# A nanobody against a bacterial DUF721 protein

The target was a bacterial DUF721 domain-containing protein. Its binding site was a mostly helical surface where leucines and alanines lay among charged and polar residues. All structures and binding outcomes here were computed predictions, and none was measured experimentally.

Target sequence: MSMYLHDKNKRDLTNVSDVLDGLIARIAGTTGGVLLHLKKAWPELAGPSWSGRSDPVRIDGDTLVIEVENGSVASLLRFESPTLLSDLESALGSLPFTKVRLRVRRRQ

Starting nanobody (VHH): QVQLVESGGGLVQPRGSLRLSCAASGFTISDYPMSWYRQAPGKEREMVSTIFGQNDIENYSDSVKGRFTISRDNAKNTVYLHMNSLKPEDTAVYYCNAFKHKAGPWGQGTQVTVSS

Residues were numbered sequentially along each chain, without an antibody numbering scheme. In the starting model, the binder's CDR2 covered target His37, Lys40, Ala41, Glu44, Leu45 and Leu92. CDR1 touched target Glu44, CDR3 reached Leu45, Ser86, Asp87 and Ala91, and the framework met Ser90, Leu92 and Gly93. This nanobody was the first working design.

## CDR1 and the surface around target Glu44 and Leu92

Trial 1, P33F, was far inferior to the working design by the score. Pro33 in CDR1 had rested against target Glu44, and with phenylalanine there the binder could not be placed reliably. The large ring may have crowded the site, or the loop may have needed proline's rigidity.

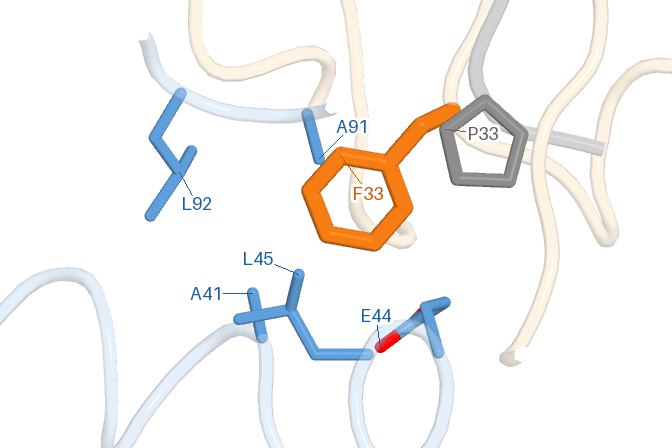
P33F near target Glu44 and Leu45, with the old side chain in gray, the new one in orange and target residues in blue. Here and below, any dashes link polar atoms that lie close in one sampled model; the description keeps to bonds found in a majority of the models.

Trial 2 combined F52L, D56S and F99A, and predicted binding was greatly reduced. Binder Phe52 in CDR2 had covered target His37, Ala41, Glu44, Leu45 and Leu92, while Phe99 in CDR3 had covered Leu45, Asp87 and Ala91. Binder Asp56 had lacked a consistent partner. No dependable pose emerged, plausibly because both rings were lost, though no mutation was isolated.

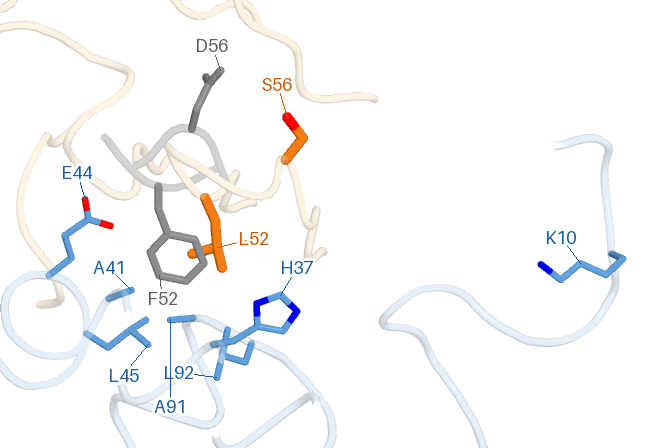
F52L and D56S, with target residues including His37, Leu45 and Leu92.

Trial 3, N59A, was expected to reduce affinity. Asn59 in CDR2 had contacted target His37 and Leu92 and hydrogen-bonded to the Leu92 backbone. Alanine, whose side chain cannot form that bond, only grazed target Ala91 and Leu92. A new contact between framework Met47 and target Ala91 apparently did not compensate.

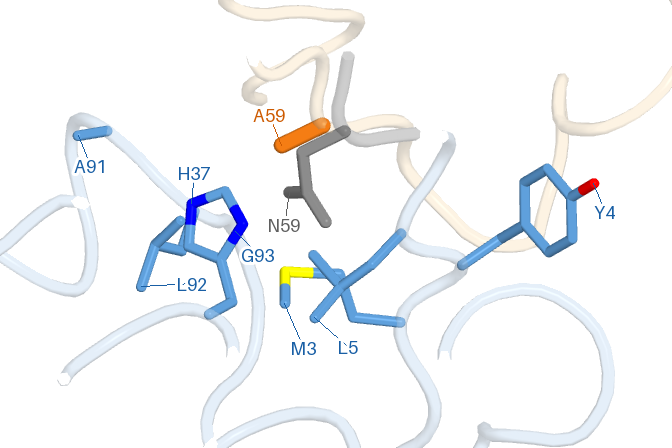
N59A beside target His37, Ala91 and Leu92.

Trial 4, P33K, was predicted to be very harmful. A long, flexible lysine replaced the proline beside target Glu44, and the binder's placement became uncertain despite the complementary charge. Together with P33F, this suggested that proline's compact shape or backbone constraint mattered here.

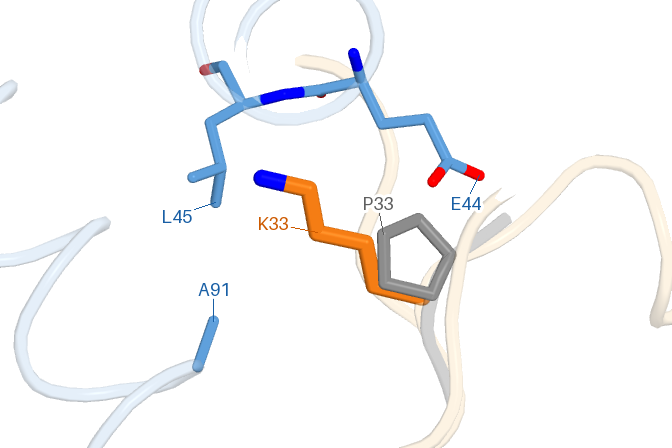
P33K with target Glu44, Leu45 and Ala91.

## CDR2 and its neighbors along target His37 to Glu44

In trial 5, I57L improved predicted binding. Ile57 in CDR2 had lain against target His37 and Lys40. Leucine kept both contacts and also reached target Ala41 as the pose shifted. Moving the branch one carbon farther from the backbone may have fitted this helix better. I57L entered the working design.

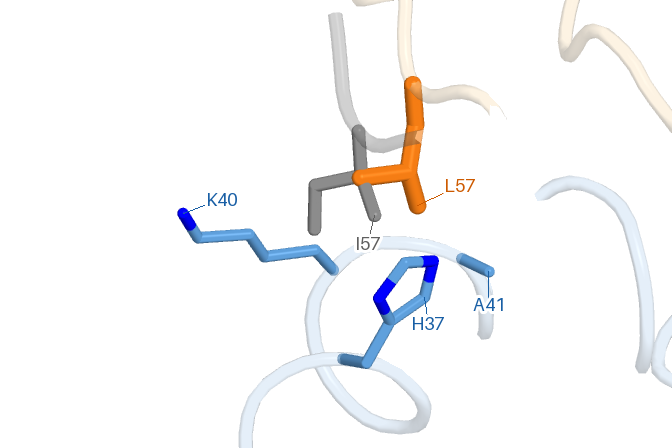
I57L beside target His37, Lys40 and Ala41.

Trial 6 introduced T50A, G53S and L57R in CDR2 and was predicted to destabilize the complex severely. Binder Thr50 had hydrogen-bonded to the backbone of target Ala91, and the Gly53 backbone to target Glu44. The variant had no reliable placement. Losing the threonine hydroxyl, restricting the glycine backbone or replacing leucine with a positive charge near target Lys40 could each have contributed.

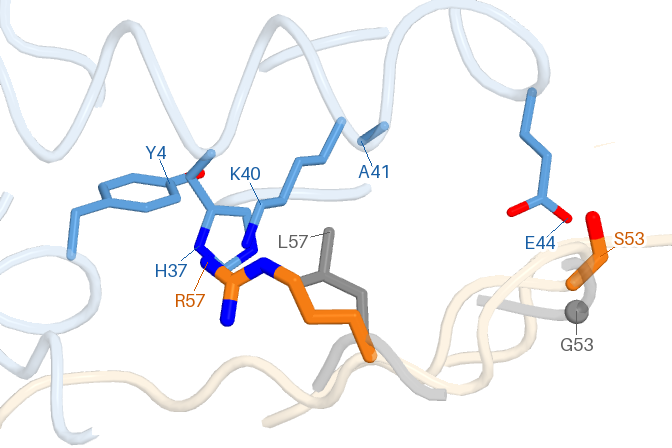
L57R and G53S with target His37, Lys40 and Glu44.

Trial 7, with P33Y, N55H and F99L, was far inferior by the score. In the working design, binder Pro33 met target Glu44, Asn55 bonded to the backbone of target Lys40, and Phe99 covered target Leu45, Asp87 and Ala91. The new contacts could not be established. The earlier proline replacements made P33Y a plausible cause without clearing the other two.

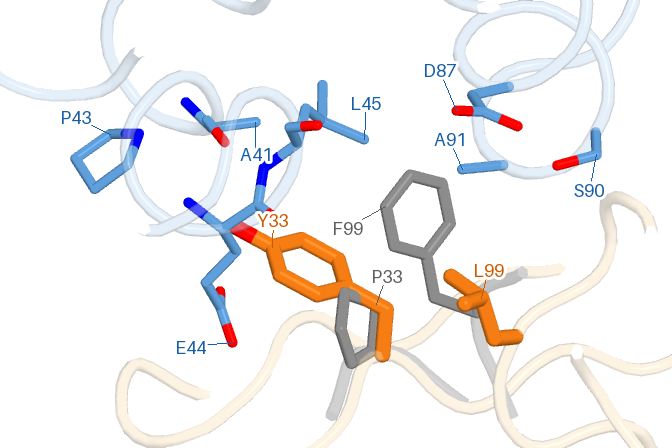
P33Y and F99L with target Glu44, Leu45, Asp87 and Ala91.

Trial 8 made S35T, F52W, N55H and L57I, which together were expected to reduce affinity sharply. Binder Ser35 had only brushed target Ser90 and Ala91, whereas Phe52, Asn55 and Leu57 had engaged the target between His37 and Leu45. No trustworthy pose remained. Tryptophan may have been too bulky, but the trial also undid I57L and replaced a hydrogen-bonding asparagine.

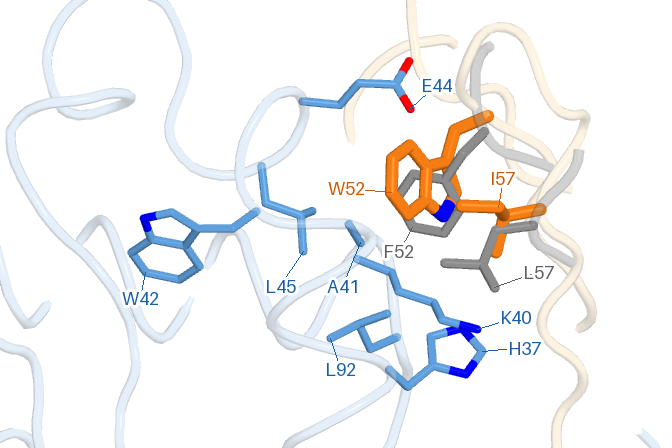
F52W and L57I with target His37, Lys40, Ala41 and Leu45.

Trial 9 made G53R, Q54S, N59Y and K100R, which together were expected to enhance affinity. Binder Arg53 kept the backbone hydrogen bond to target Glu44 and added packing against it. Ser54 kept its own backbone bond to Glu44 and traded glutamine's packing for a further hydrogen bond.

Binder Asn59 had by then been touching target Met3 and His37, whereas Tyr59 lay against His37 and Leu92, a surface that plausibly suited a ring. Binder Arg100 preserved lysine's packing and salt bridge with target Asp87, while Asn55 lost its bond to target Lys40. No single mutation could be credited, and all four were carried forward.

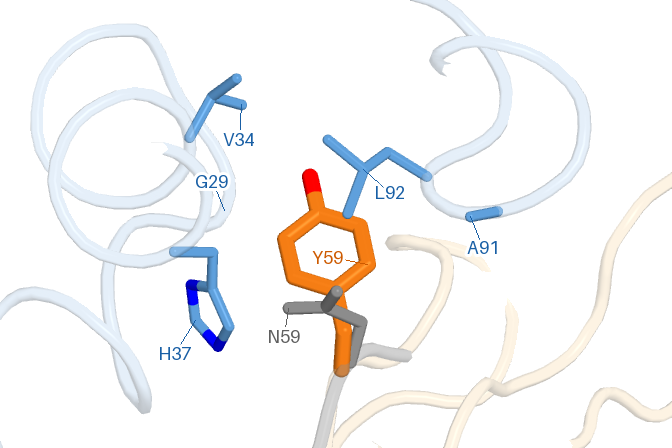
N59Y beside target Val34, His37 and Leu92.

## CDR2 and CDR3 around target His37, Leu45 and Asp87

In trial 10, F52M, R53Q, E58Y and F99G greatly reduced predicted binding. Binder Met52 retained only target Glu44 and Leu45, Gln53 scarcely reached Glu44, and Gly99 had no lasting contact. As the pose moved, binder Leu57 left target His37 and Lys40, and framework Tyr37 lost its packing with target Ser90.

Binder Tyr58, formerly a glutamate skimming target His37, now met Ser2, Met3 and His6. Binder Tyr59 and Arg100 also gained hydrogen bonds, to target His37 and the Glu44 backbone respectively. These additions apparently could not replace the central hydrophobic packing.

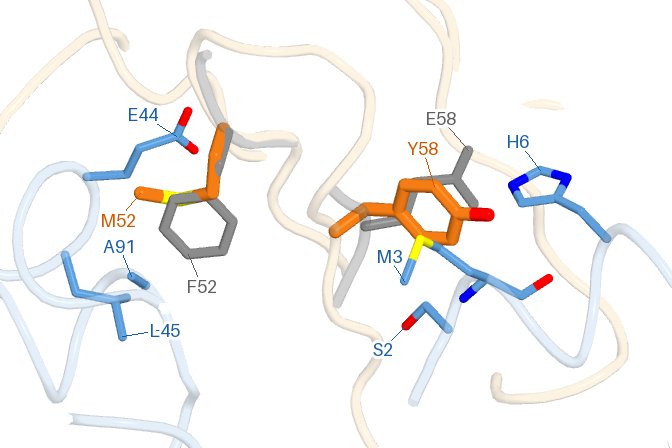
F52M and E58Y with target Ser2, Met3, His6, Glu44 and Leu45.

Trial 11, L57V, was predicted to be very harmful. Binder Leu57 had contacted target His37 and Lys40, but valine made only a glancing contact with His37. The pose shifted, and binder Phe99 picked up target Ser90. Given leucine's earlier advantage over isoleucine, both reach and branching seemed to matter.

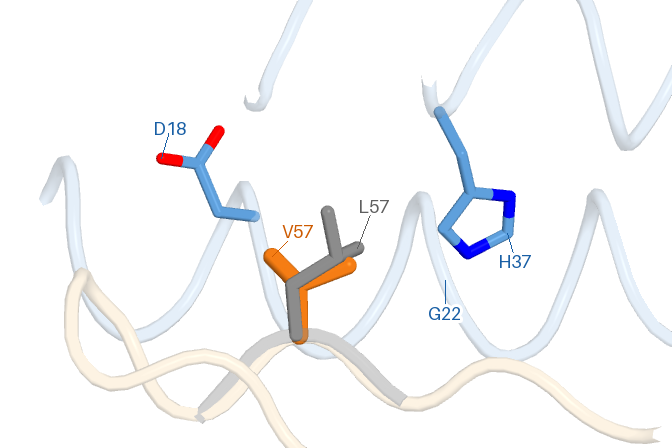
L57V with target Asp18, Gly22 and His37.

Trial 12 combined F52T, R53N, F99W and R100Y and was far inferior by the score. It shrank one binder ring beside target Leu45 and Ala91, enlarged the other, and removed the arginines that had met target Glu44 and Asp87. The salt bridge at binder position 100 was no longer possible, but the pose was too uncertain to assign a cause.

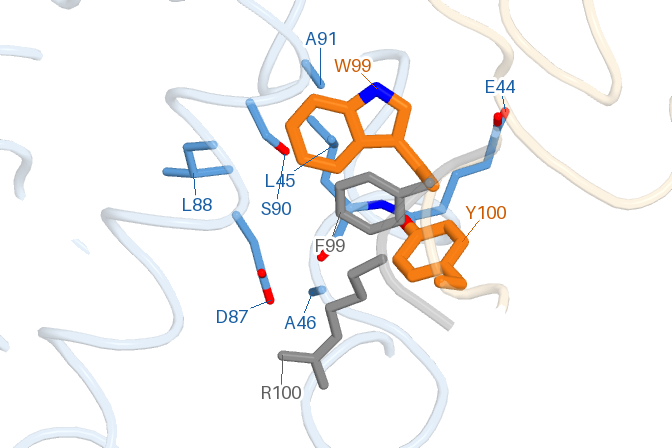
R100Y and F99W with target Leu45, Asp87 and Ala91.

Trial 13, F52Y alone, was predicted to destabilize the complex greatly. Binder Phe52 had nestled among target Ala41, Glu44, Leu45, Ala91 and Leu92, and the tyrosine variant could not be positioned with confidence. In this working design, the added hydroxyl may have lacked room or a partner on that largely nonpolar patch.

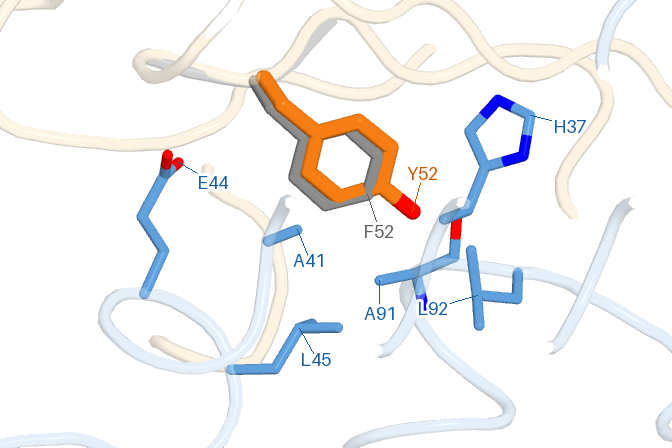
F52Y with target His37, Ala41, Leu45 and Leu92.

Trial 14, comprising R53G, L57V, Y59F and F99Y, sharply reduced predicted binding. Binder Gly53 kept the backbone bond to target Glu44 but lost arginine's packing, and Val57 hardly reached target Lys40. Phe59 held tyrosine's contacts, while Tyr99 held phenylalanine's and added a hydrogen bond to the backbone of target Leu45. L57V had been very harmful alone, so the ring changes could not be judged.

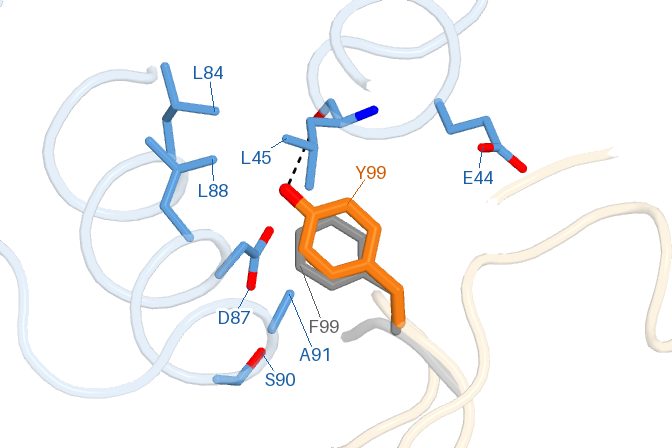
F99Y beside target Leu45, Asp87 and Ala91.

## CDR2 between target His37 and Leu92

Trial 15, F52V, was expected to reduce affinity greatly. Binder Val52 touched only target Glu44, giving up Ala41, Leu45, Ala91 and Leu92. Binder Tyr37 and Leu57 also lost packing with target Ser90 and His37 respectively, and Ser54 lost its backbone bond to Glu44. Valine was probably too small to span the patch and keep its neighbors seated.

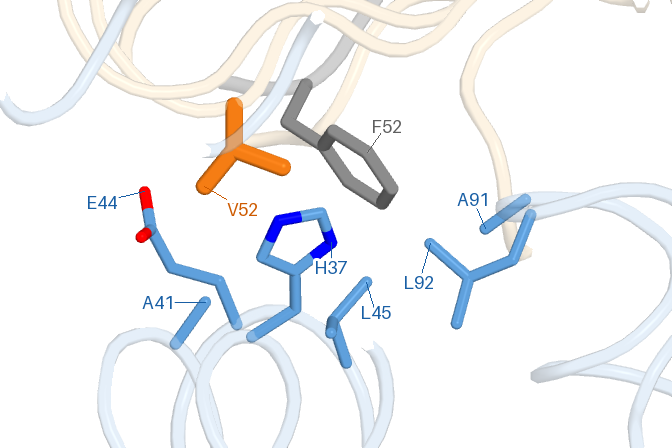
F52V with target Ala41, Glu44, Leu45 and Leu92.

Trial 16, Y59K, was far inferior by the score. In a shifted pose, binder Lys59 still contacted target His37 and Leu92 and added a hydrogen bond to the Leu92 backbone. The contacts did not explain the loss, although a flexible, charged chain may have suited this surface less well than a ring.

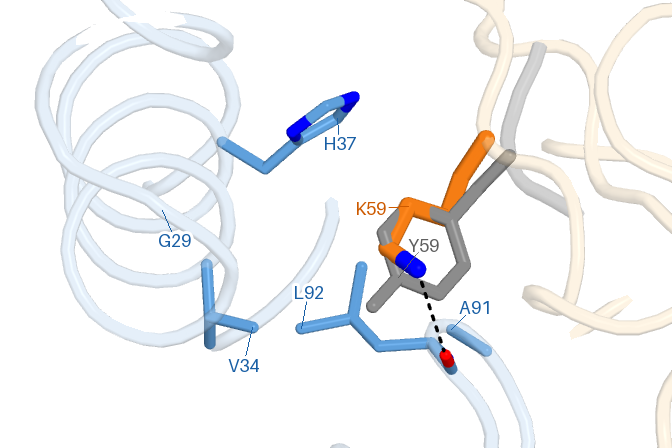
Y59K beside target Val34, His37 and Leu92.

Trial 17 combined F52Y, N55G and E58T and was superior by the score. The pose shifted, and binder Tyr52 exchanged target Ala91 and Leu92 for packing and a hydrogen bond with His37, while keeping Ala41, Glu44 and Leu45. Binder Met47 gained target Ala91, Leu57 regained Ala41, and Arg100 bonded to the backbone of Ala46. Binder Ser54 lost its backbone bond to target Glu44.

Like the residues they replaced, binder Gly55 had no persistent contact and Thr58 only skimmed target His37. Yet F52Y alone had been very harmful, so one or both changed the outcome, perhaps by letting CDR2 settle where the hydroxyl found a partner. All three mutations were kept.

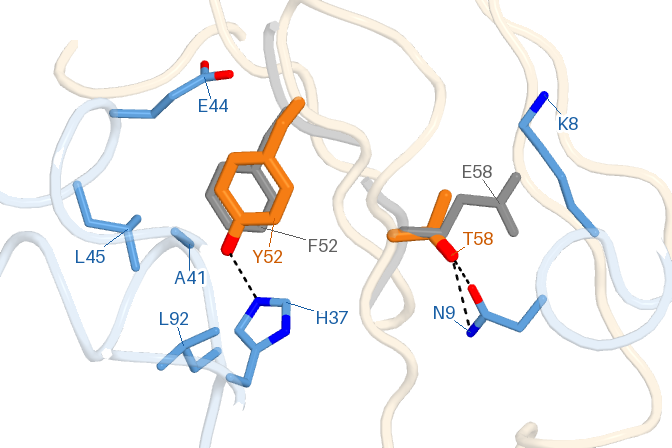
F52Y and E58T with target His37, Ala41, Glu44 and Leu45.

## The interface as a whole

The design from trial 17 was the best overall and far superior to the start by the score, with a confidently predicted interface. It carried F52Y, G53R, Q54S, N55G, I57L, E58T, N59Y and K100R.

Final sequence: QVQLVESGGGLVQPRGSLRLSCAASGFTISDYPMSWYRQAPGKEREMVSTIYRSGDLTYYSDSVKGRFTISRDNAKNTVYLHMNSLKPEDTAVYYCNAFRHKAGPWGQGTQVTVSS

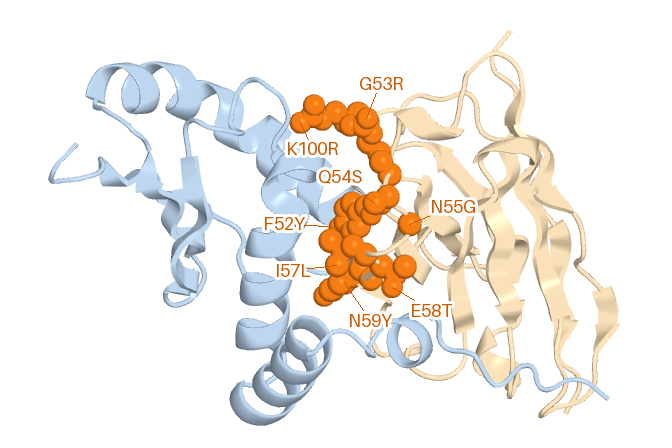
The whole final complex, with the target in pale blue, the binder in pale orange and side chains that differ from the start as orange spheres.

The predictions favored designs with aromatic side chains at binder positions 52, 59 and 99, covering target His37, Ala41, Leu45, Ala91 and Leu92. Position 52 accepted phenylalanine, or tyrosine when accompanied by Gly55 and Thr58. The evidence at 99 was weaker, since it never changed alone. At binder position 57, leucine was preferred to isoleucine and valine.

Around this core, the favored design held target Glu44 with binder Pro33 and Arg53, and paired target Asp87 with the positive charge of Arg100. The hydroxyl-bearing binder residues Tyr37 and Thr50 bonded to the target backbone at Ser90 and Ala91, beside nonpolar packing from framework Met47.

The predictions disfavored large replacements for binder Pro33, valine at 52 or 57, and alanine or lysine at 59. They also suggested that added hydrogen bonds were a poor exchange for lost hydrophobic coverage.